# Designing a minibinder against S-adenosylmethionine decarboxylase

The target was bacterial S-adenosylmethionine decarboxylase, an enzyme of polyamine biosynthesis.

Target sequence, possibly a single domain: MNSIQTQLDPKASMNQTAPWGQSVAIDCYRCDIARITDADQIKDFTAQLIELIDMKAFGPCHVVHFGEEPRVEGFSMFQLIETSCISAHFANQTAAAYIDIFSCKAFDAATAADFCQTFFKAEAVNVQALTRR

Starting minibinder, 94 residues: KSPEELFIALLDGGFLMGLSRGEVEPEDFREKYEILREFKERVEESYREGKISDEKYEEYRAFAEAFKQKMLLFLEREGPEPYLSEEDYEELAQ

The predicted pose of the binder on its target:
Amino acid sequence: MNSIQTQLDPKASMNQTAPWGQSVAIDCYRCDIARITDADQIKDFTAQLIELIDMKAFGPCHVVHFGEEPRVEGFSMFQLIETSCISAHFANQTAAAYIDIFSCKAFDAATAADFCQTFFKAEAVNVQALTRR
Amino acid sequence: KSPEELFIALLDGGFLMGLSRGEVEPEDFREKYEILREFKERVEESYREGKISDEKYEEYRAFAEAFKQKMLLFLEREGPEPYLSEEDYEELAQ
């Protein structure tokens, strides 16, 4: 949580307004190439992430190959959830994962980021969170 | 626009949050409805022309159906006006 600027205190007073929504960008660097190039692993990751942050899937998980240029080429993942969506792009050349979580239901960004890092065996992670009002 | 470009345009987290909260402007809703229509048309056209695989075709169709259902849930709650005309609502519900 040290680098996340939008965490709300769970004991916030009755006078504080709950946020409209939250978005979190989780960038994973030097991931395990075998995991980011396996569509079934990416679908499994997504299902586990949804359960971890207490969201509900809306429809299937979509994994589709995107990108024509080597720098951006790889799988993309798109998952509707009841409270918005989760998406990701996996860049094969750099072994990077760019994961976005959008929800109008609060979730713990650090918990999500730790899971992303662990699942993809990333050497480093960058997390940016934004609270929508 | 390609199916990929239209697919990406539909995956708008802010819009999807708004649908879930019941807080969407009619013009934004109509814009996504038009993108969804165009997406479905481009997917069928691209598949017919052999430009996308069977697998990608089924993924895009499944996504379009899920996206449609989210829009319909919003309209069931809020009513179709002023978001869509009665004709467009009937088309969406097909």
């Amino acid at each position: 949580m040290n680098s996340i600027q939008t965490q709300l205190d769970p004991k916030a007073s009755m006078n504080q307004t709950a946020p409209w929504g939250q978005s979190v960008a989780i960038d994973c660097y030097r991931c395990d190439i075998a995991r980011i190039t396996d569509a079934d692993q990416i679908k499994d990751f997504t299902a586990q992430l949804i359960e971890l942050i207490d969201m509900k899937a809306f429809g299937p998980c979509h994994v589709v190959h995107f990108g024509e240029e080597p720098r951006v080429e790889g799988f993309s993942m798109f998952q509707l959830i009841e409270t918005s969506c989760i998406s990701a792009h996996f860049a094969n050349q750099t072994a990077a994962a760019y994961i976005d979580i959008f929800s109008c239901k609060a979730f713990d960004a650090a918990t999500a980021a730790d899971f992303c890092q662990t699942f993809f065996k990333a050497e480093a992670v960058n997390v940016q969170a934004l609270t929508r009002r | 626009k390609s199916p990929e470009e239209l697919f990406i345009a539909l995956l708008d987290g802010g819009f999807l949050m708004g649908l879930s909260r019941g807080e969407v402007e009619p013009e934004d809703f109509r814009e996504k409805y038009e993108i969804l229509r165009e997406f479905k048309e481009r997917v069928e056209e691209s598949y017919r022309e052999g430009k996308i695989s069977d697998e990608k075709y089924e993924e895009y169709r499944a996504f379009a159906e899920a996206f449609k259902q989210k829009m319909l849930l919003f309209l069931e709650r809020e009513g179709p006006e002023p978001y869509l005309s009665e004709e467009d609502y009937e088309e969406l519900a097909q």

The site on the target combined strands bearing Trp20, His62, Phe66, Phe78 and Leu80 with loops bearing Phe58, Ile81 to Ser84, and Cys104. In the starting binder, helix 1 rested on target Phe66 and Phe78, helix 2 lay against target Trp20 and Ser84, and helix 4 ran from target His65 to Phe58.

All structures and outcomes were computational predictions, with nothing measured experimentally. Each candidate was built on the current lead, initially the starting design. Residues below belong to the binder unless assigned to the target.

## 1. p.Glu4Gln/p.Phe67Tyr

With p.Glu4Gln/p.Phe67Tyr, predicted target engagement was reduced relative to the starting design. Gln4 in helix 1 still lay against target Phe66, while Tyr67 in helix 4 made fuller contact with target Leu80 than phenylalanine had. These contacts did not explain the decline.

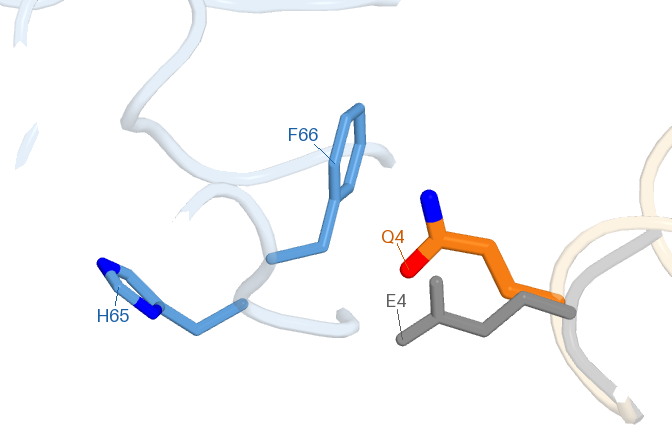
The p.Glu4Gln mutation beside target His65 and Phe66, with the old side chain gray, the new one orange and target residues blue. Throughout, dashed lines are the polar contacts of just the one model drawn; some don't hold up in repeat predictions, and the text doesn't count them.

## 2. p.Glu4Leu/p.Leu16Ser

In predicted binding, the p.Glu4Leu/p.Leu16Ser candidate was severely impaired. Position 4 lost steady contact with target Phe66, and the binder shifted. In helix 2, Ser16 exchanged leucine's packing against target Leu80, Ser84 and Cys85 for a hydrogen bond to target Ser87. A polar group may have suited that patch poorly, though either mutation could have been responsible.

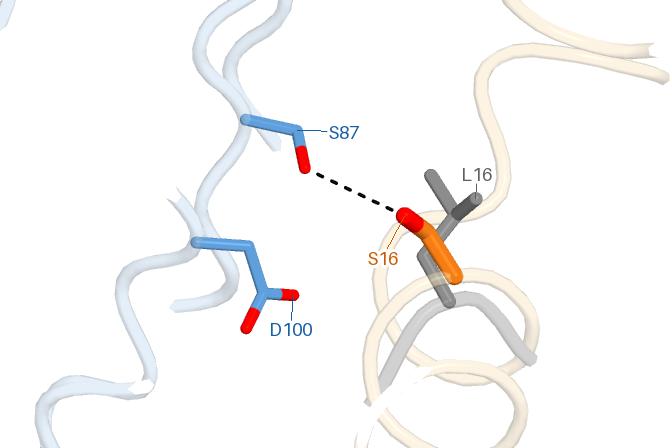
The p.Leu16Ser mutation near target Ser87 and Asp100, with the old binder overlaid on the new pose.

## 3. p.Ile8Phe/p.Gly14Asp

In the computational screen, p.Ile8Phe/p.Gly14Asp was predicted to strengthen binding. Phe8 in helix 1 kept isoleucine's contact with target Phe66 and also reached target Phe78. In helix 2, where glycine had only grazed the surface, Asp14 formed a salt bridge with target Arg132. Aromatic packing and charge pairing were both plausible contributors, and this candidate became the current lead.

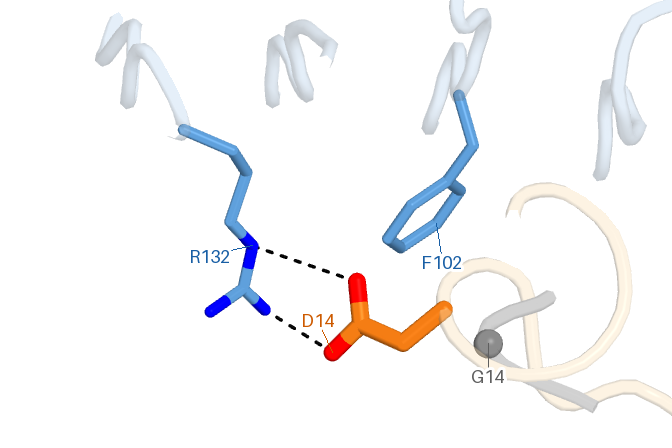
The p.Gly14Asp mutation with target Phe102 and Arg132.

## 4. p.Arg21Ile/p.Leu73Ala

In this binder, p.Arg21Ile/p.Leu73Ala sharply reduced predicted binding. Arg21 in helix 2 had lain against target Trp20 and Cys104, hydrogen-bonding to the tryptophan's backbone, while Leu73 in helix 4 had met target Phe58. The candidate could not be placed reliably, so losing those contacts was only an inferred cause.

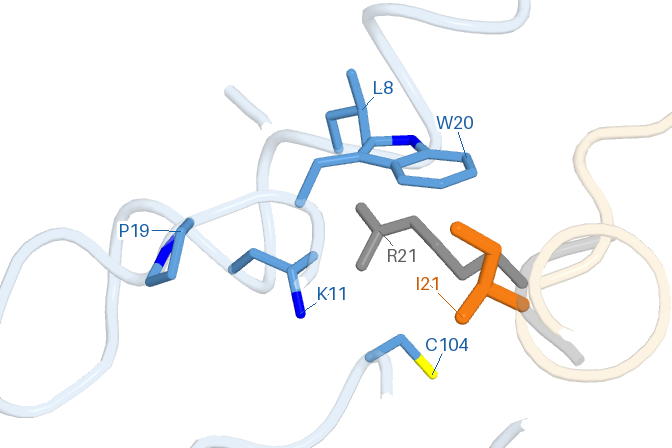
The p.Arg21Ile mutation overlaid on the earlier pose, near target Pro19, Trp20 and Cys104.

## 5. p.Met17Val/p.Gly18Glu

The p.Met17Val/p.Gly18Glu pair left the modelled hold on the target much looser. Met17 in helix 2 had nestled among target Trp20, Gly21, Ser84 and Phe102 to Cys104, with Gly18 skimming the tryptophan. No dependable binding geometry emerged. Valine may have lacked methionine's reach, or glutamate may have crowded the interface.

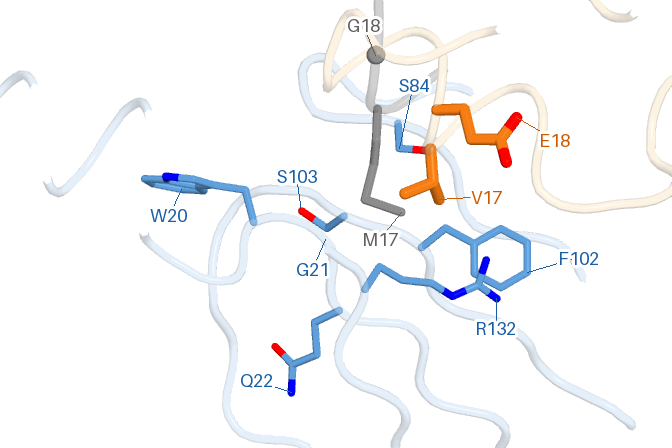
The p.Met17Val/p.Gly18Glu mutations with target Trp20, Ser84, Phe102 and Arg132.

## 6. p.Ser20Asn/p.Phe63Asn

The predicted effect of p.Ser20Asn/p.Phe63Asn was a large drop in target engagement. Asn20 in helix 2 kept serine's contacts and added a hydrogen bond to the backbone of target Thr83. In helix 4, Asn63 met target Pro60 instead of His62 and Leu80, while Met17 lost target Trp20 and Ser84. The lost packing may have outweighed the extra bond.

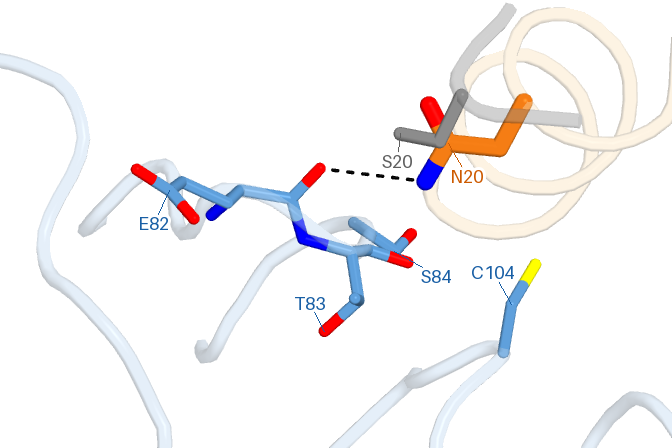
The p.Ser20Asn mutation with target Glu82, Thr83, Ser84 and Cys104.

## 7. p.Glu4Lys/p.Phe67Ile

Computed binding of the p.Glu4Lys/p.Phe67Ile candidate was impaired. Lys4 stayed against target Phe66 despite the reversed charge. Ile67 settled onto target Leu80, but Leu16 and Phe63 both lost that residue, and Tyr60 lost target Phe66. The new contact possibly came at the expense of existing ones.

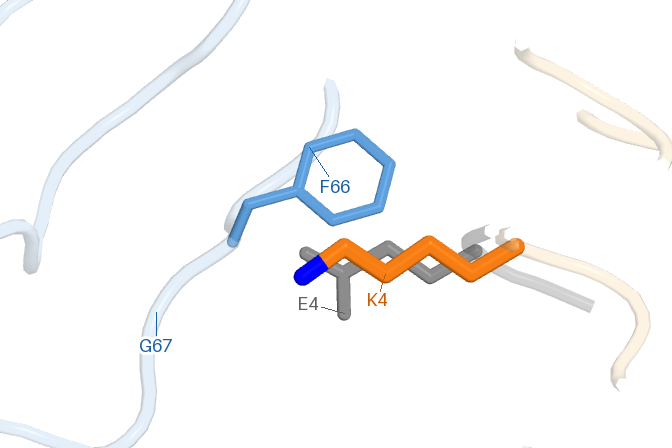
The p.Glu4Lys mutation beside target Phe66 and Gly67.

## 8. p.Glu4Tyr

On its own, p.Glu4Tyr was predicted to weaken binding. Tyrosine met target Phe66 as glutamate had, but Phe7 lost that ring and Lys56 lost target Val64 and His65. The bulkier side chain may have disturbed how helices 1 and 4 were seated.

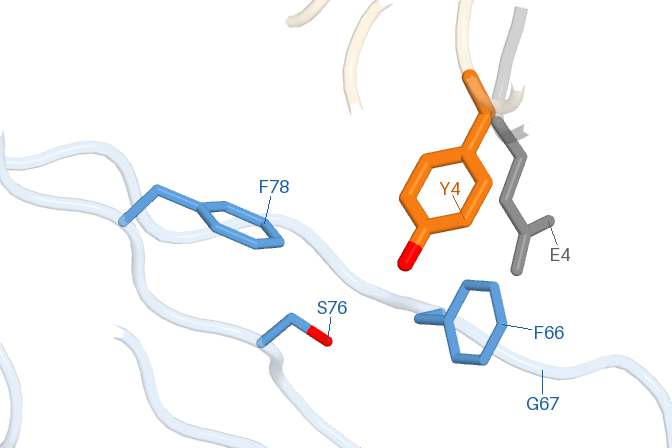
The p.Glu4Tyr mutation with target Phe66, Ser76 and Phe78.

## 9. p.Leu16Ala/p.Lys70Phe

In this binder, p.Leu16Ala/p.Lys70Phe boosted predicted binding. Ala16 gave up target Leu80 but kept target Ser84 and Cys85. Phe70 in helix 4 retained packing against target Phe58 and Leu80, without lysine's backbone hydrogen bonds to target Ile81 and Glu82.

Met17 and Ser20 each gained a hydrogen bond to target Ser84, although Phe7 and Phe8 lost target Phe78. Alanine may have let helix 2 settle closer, and phenylalanine probably suited its nonpolar neighbours. Both mutations were carried forward.

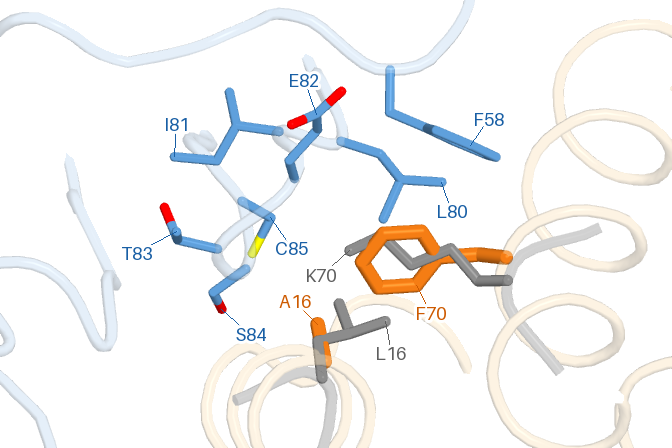
The p.Leu16Ala/p.Lys70Phe mutations with target Phe58 and Leu80 to Cys85.

## 10. p.Arg21Trp

The p.Arg21Trp mutation left the predicted hold about as it was, and was not kept. Tryptophan preserved packing against target Trp20 and Cys104 but lacked arginine's hydrogen bond, suggesting that a large side chain could do without it.

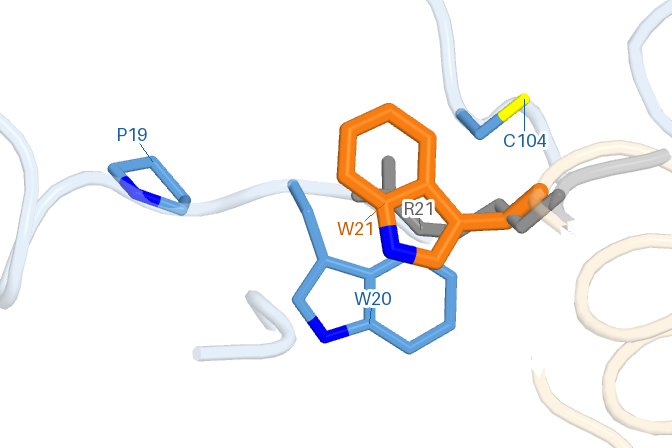
The p.Arg21Trp mutation beside target Pro19, Trp20 and Cys104.

## 11. p.Met17Ser/p.Ala66Trp

With p.Met17Ser/p.Ala66Trp, modelled engagement fell far below that of the current lead, and the binder's placement was uncertain. Serine was probably too small to replace methionine between target Trp20 and Phe102. In helix 4, Ala66 had only brushed target Phe58, Pro60, His62 and Leu80, but tryptophan may have overfilled that space.

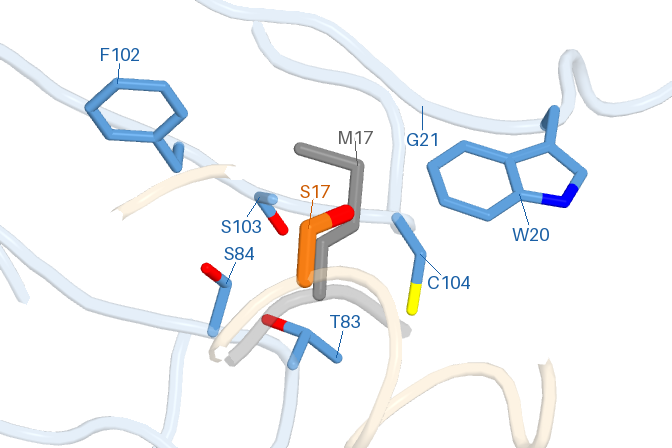
The p.Met17Ser mutation overlaid on the earlier pose, among target Trp20, Ser84, Phe102 and Cys104.

## 12. p.Met17Trp/p.Phe63Tyr

Binding by the p.Met17Trp/p.Phe63Tyr candidate was predicted to be greatly impaired, and no trustworthy complex emerged. A rigid ring may not have fitted where flexible Met17 had. Phe63 had rested against target His62 and Phe78, where an added hydroxyl could also have interfered.

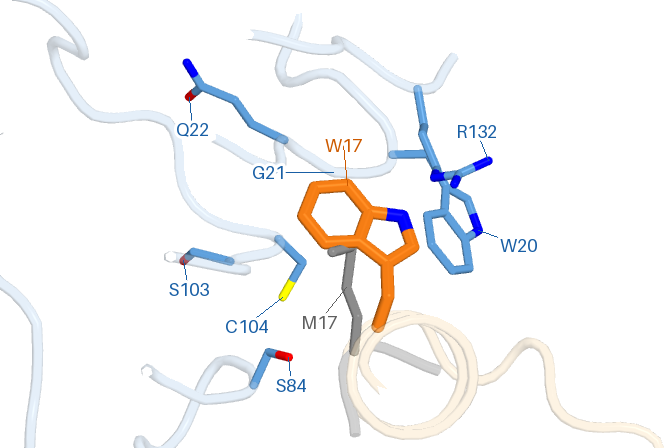
The p.Met17Trp mutation overlaid on the earlier pose, near target Trp20, Gly21, Ser84 and Cys104.

## 13. p.Lys56Leu

In the screen, p.Lys56Leu was predicted to leave binding essentially unchanged, so the current lead stood. Leu56 in helix 4 maintained contact with target Val64 but lost the hydrogen bond to the backbone of target His65, which therefore appeared dispensable.

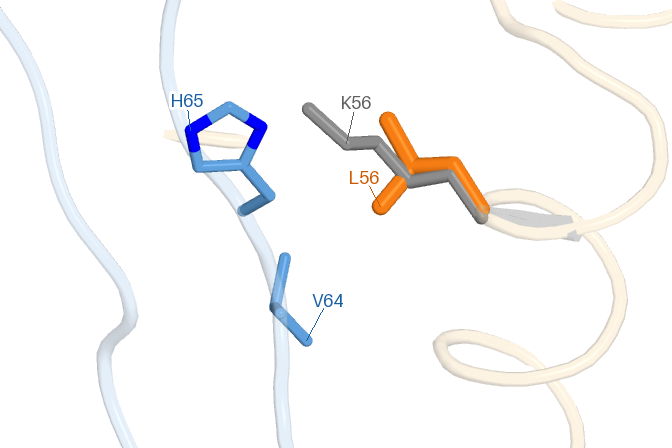
The p.Lys56Leu mutation beside target Val64 and His65.

## 14. p.Ala16Ile/p.Glu59Asp

Here, p.Ala16Ile/p.Glu59Asp reduced computed binding. Ile16 added contacts with target Phe78 and Leu80, while the shorter Asp59 in helix 4 lost a salt bridge to target Lys43 and packing against target Val64. Those losses, or a branched residue propping helix 2 away, could have explained the result.

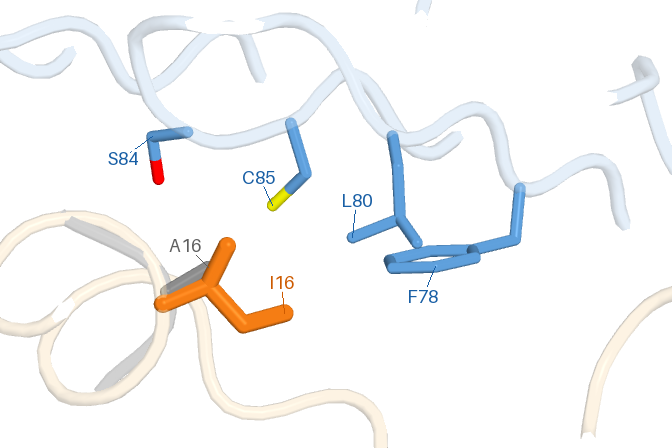
The p.Ala16Ile mutation with target Phe78, Leu80, Ser84 and Cys85.

## 15. p.Ala66Ser

The p.Ala66Ser mutation made the predicted hold tighter than that of the current lead. Where alanine had made only glancing contact, Ser66 packed against target His62 and hydrogen-bonded to it. Phe7 also gained target Val64, while Glu59 lost its salt bridge. A small hydroxyl apparently suited the histidine, and the mutation was retained.

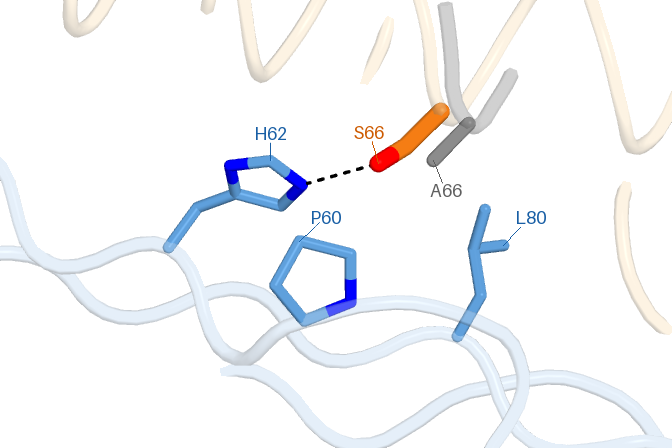
The p.Ala66Ser mutation with target Pro60, His62 and Leu80.

## 16. p.Gly13Gln/p.Arg21Ile

The computed effect of p.Gly13Gln/p.Arg21Ile was a steep reduction in engagement. Gln13 in helix 2 kept its backbone bond to target Ser84 and added contacts with target Cys85, Ser87 and Phe102. However, Ile21 no longer reached target Trp20, which also lost Met17's packing and Glu23's hydrogen bond. Releasing that tryptophan was a plausible cause, though neither mutation was tested alone.

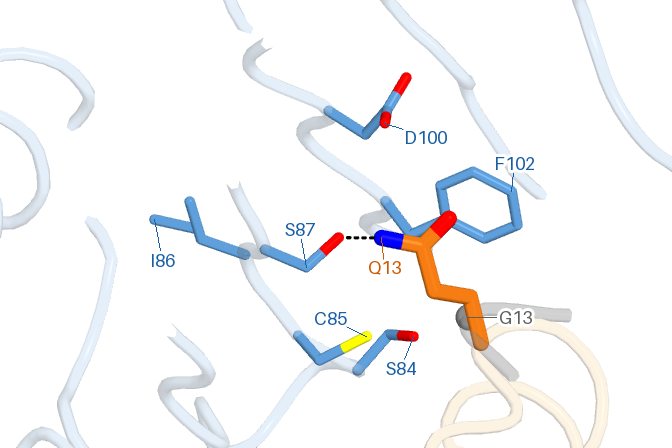
The p.Gly13Gln mutation with target Ser84, Cys85, Ser87 and Phe102.

## 17. p.Leu11Met/p.Phe70Tyr

In predicted binding, the p.Leu11Met/p.Phe70Tyr candidate was about unchanged, and it was not adopted. Met11, in a loop, kept leucine's contact with target Phe78. Tyr70 preserved the ring's packing and added hydrogen bonds to the backbone of target Ile81 and Ser84. Ser20 lost its bond to the latter, perhaps offsetting the gain.

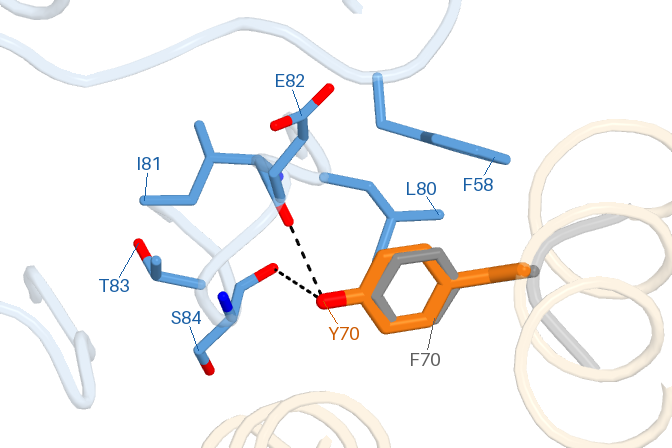
The p.Phe70Tyr mutation with target Phe58, Leu80, Ile81 and Ser84.

## 18. p.Glu59Ser

The p.Glu59Ser mutation was predicted to leave binding much the same, so the current lead remained. Both glutamate and serine only skimmed target His62, Val63 and Val64, suggesting that position 59 contributed little in this design.

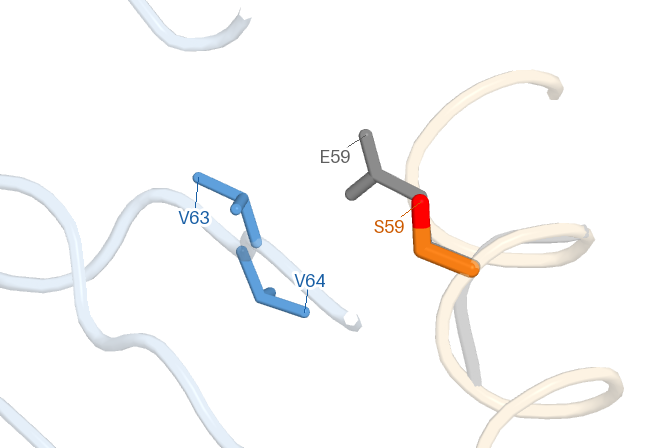
The p.Glu59Ser mutation beside target Val63 and Val64.

## The final design

The best design was candidate 15, carrying p.Ile8Phe/p.Gly14Asp/p.Leu16Ala/p.Ala66Ser/p.Lys70Phe. Its predicted binding was far better than that of the starting design, and its interface was modelled with confidence.

Final sequence: KSPEELFFALLDGDFAMGLSRGEVEPEDFREKYEILREFKERVEESYREGKISDEKYEEYRAFAESFKQFMLLFLEREGPEPYLSEEDYEELAQ

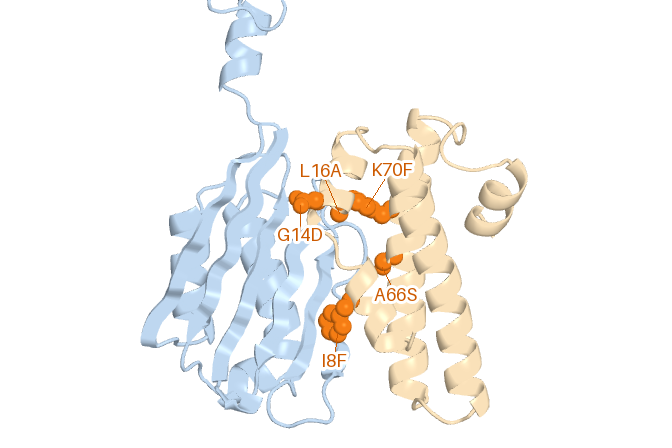
The final complex, with the target pale blue, the binder pale orange and side chains that differ from the start as orange spheres.

## What the target wanted from a binder

The predictions favored keeping helix 2 close to target Trp20 and Ser84, with small residues at positions 13, 16 and 20, methionine at 17, a large side chain at 21, and Asp14 facing target Arg132. Elsewhere they favored phenylalanines at 7, 8, 63 and 70, covering the nonpolar surface of target Phe58, Phe66, Phe78 and Leu80. A small hydrogen-bonding residue, Ser66, suited target His62 and was the only gain isolated by a single mutation. Positions 56 and 59 tolerated some change.

The predictions disfavored tyrosine at position 4, and no replacement for Glu4 appeared in an improved candidate. Every candidate that replaced Met17 or Phe63, or put isoleucine at 21, fared far worse, although each carried a second mutation. Overall, the predictions favored adding contacts only while the packing around target Trp20 and Ser84 stayed intact.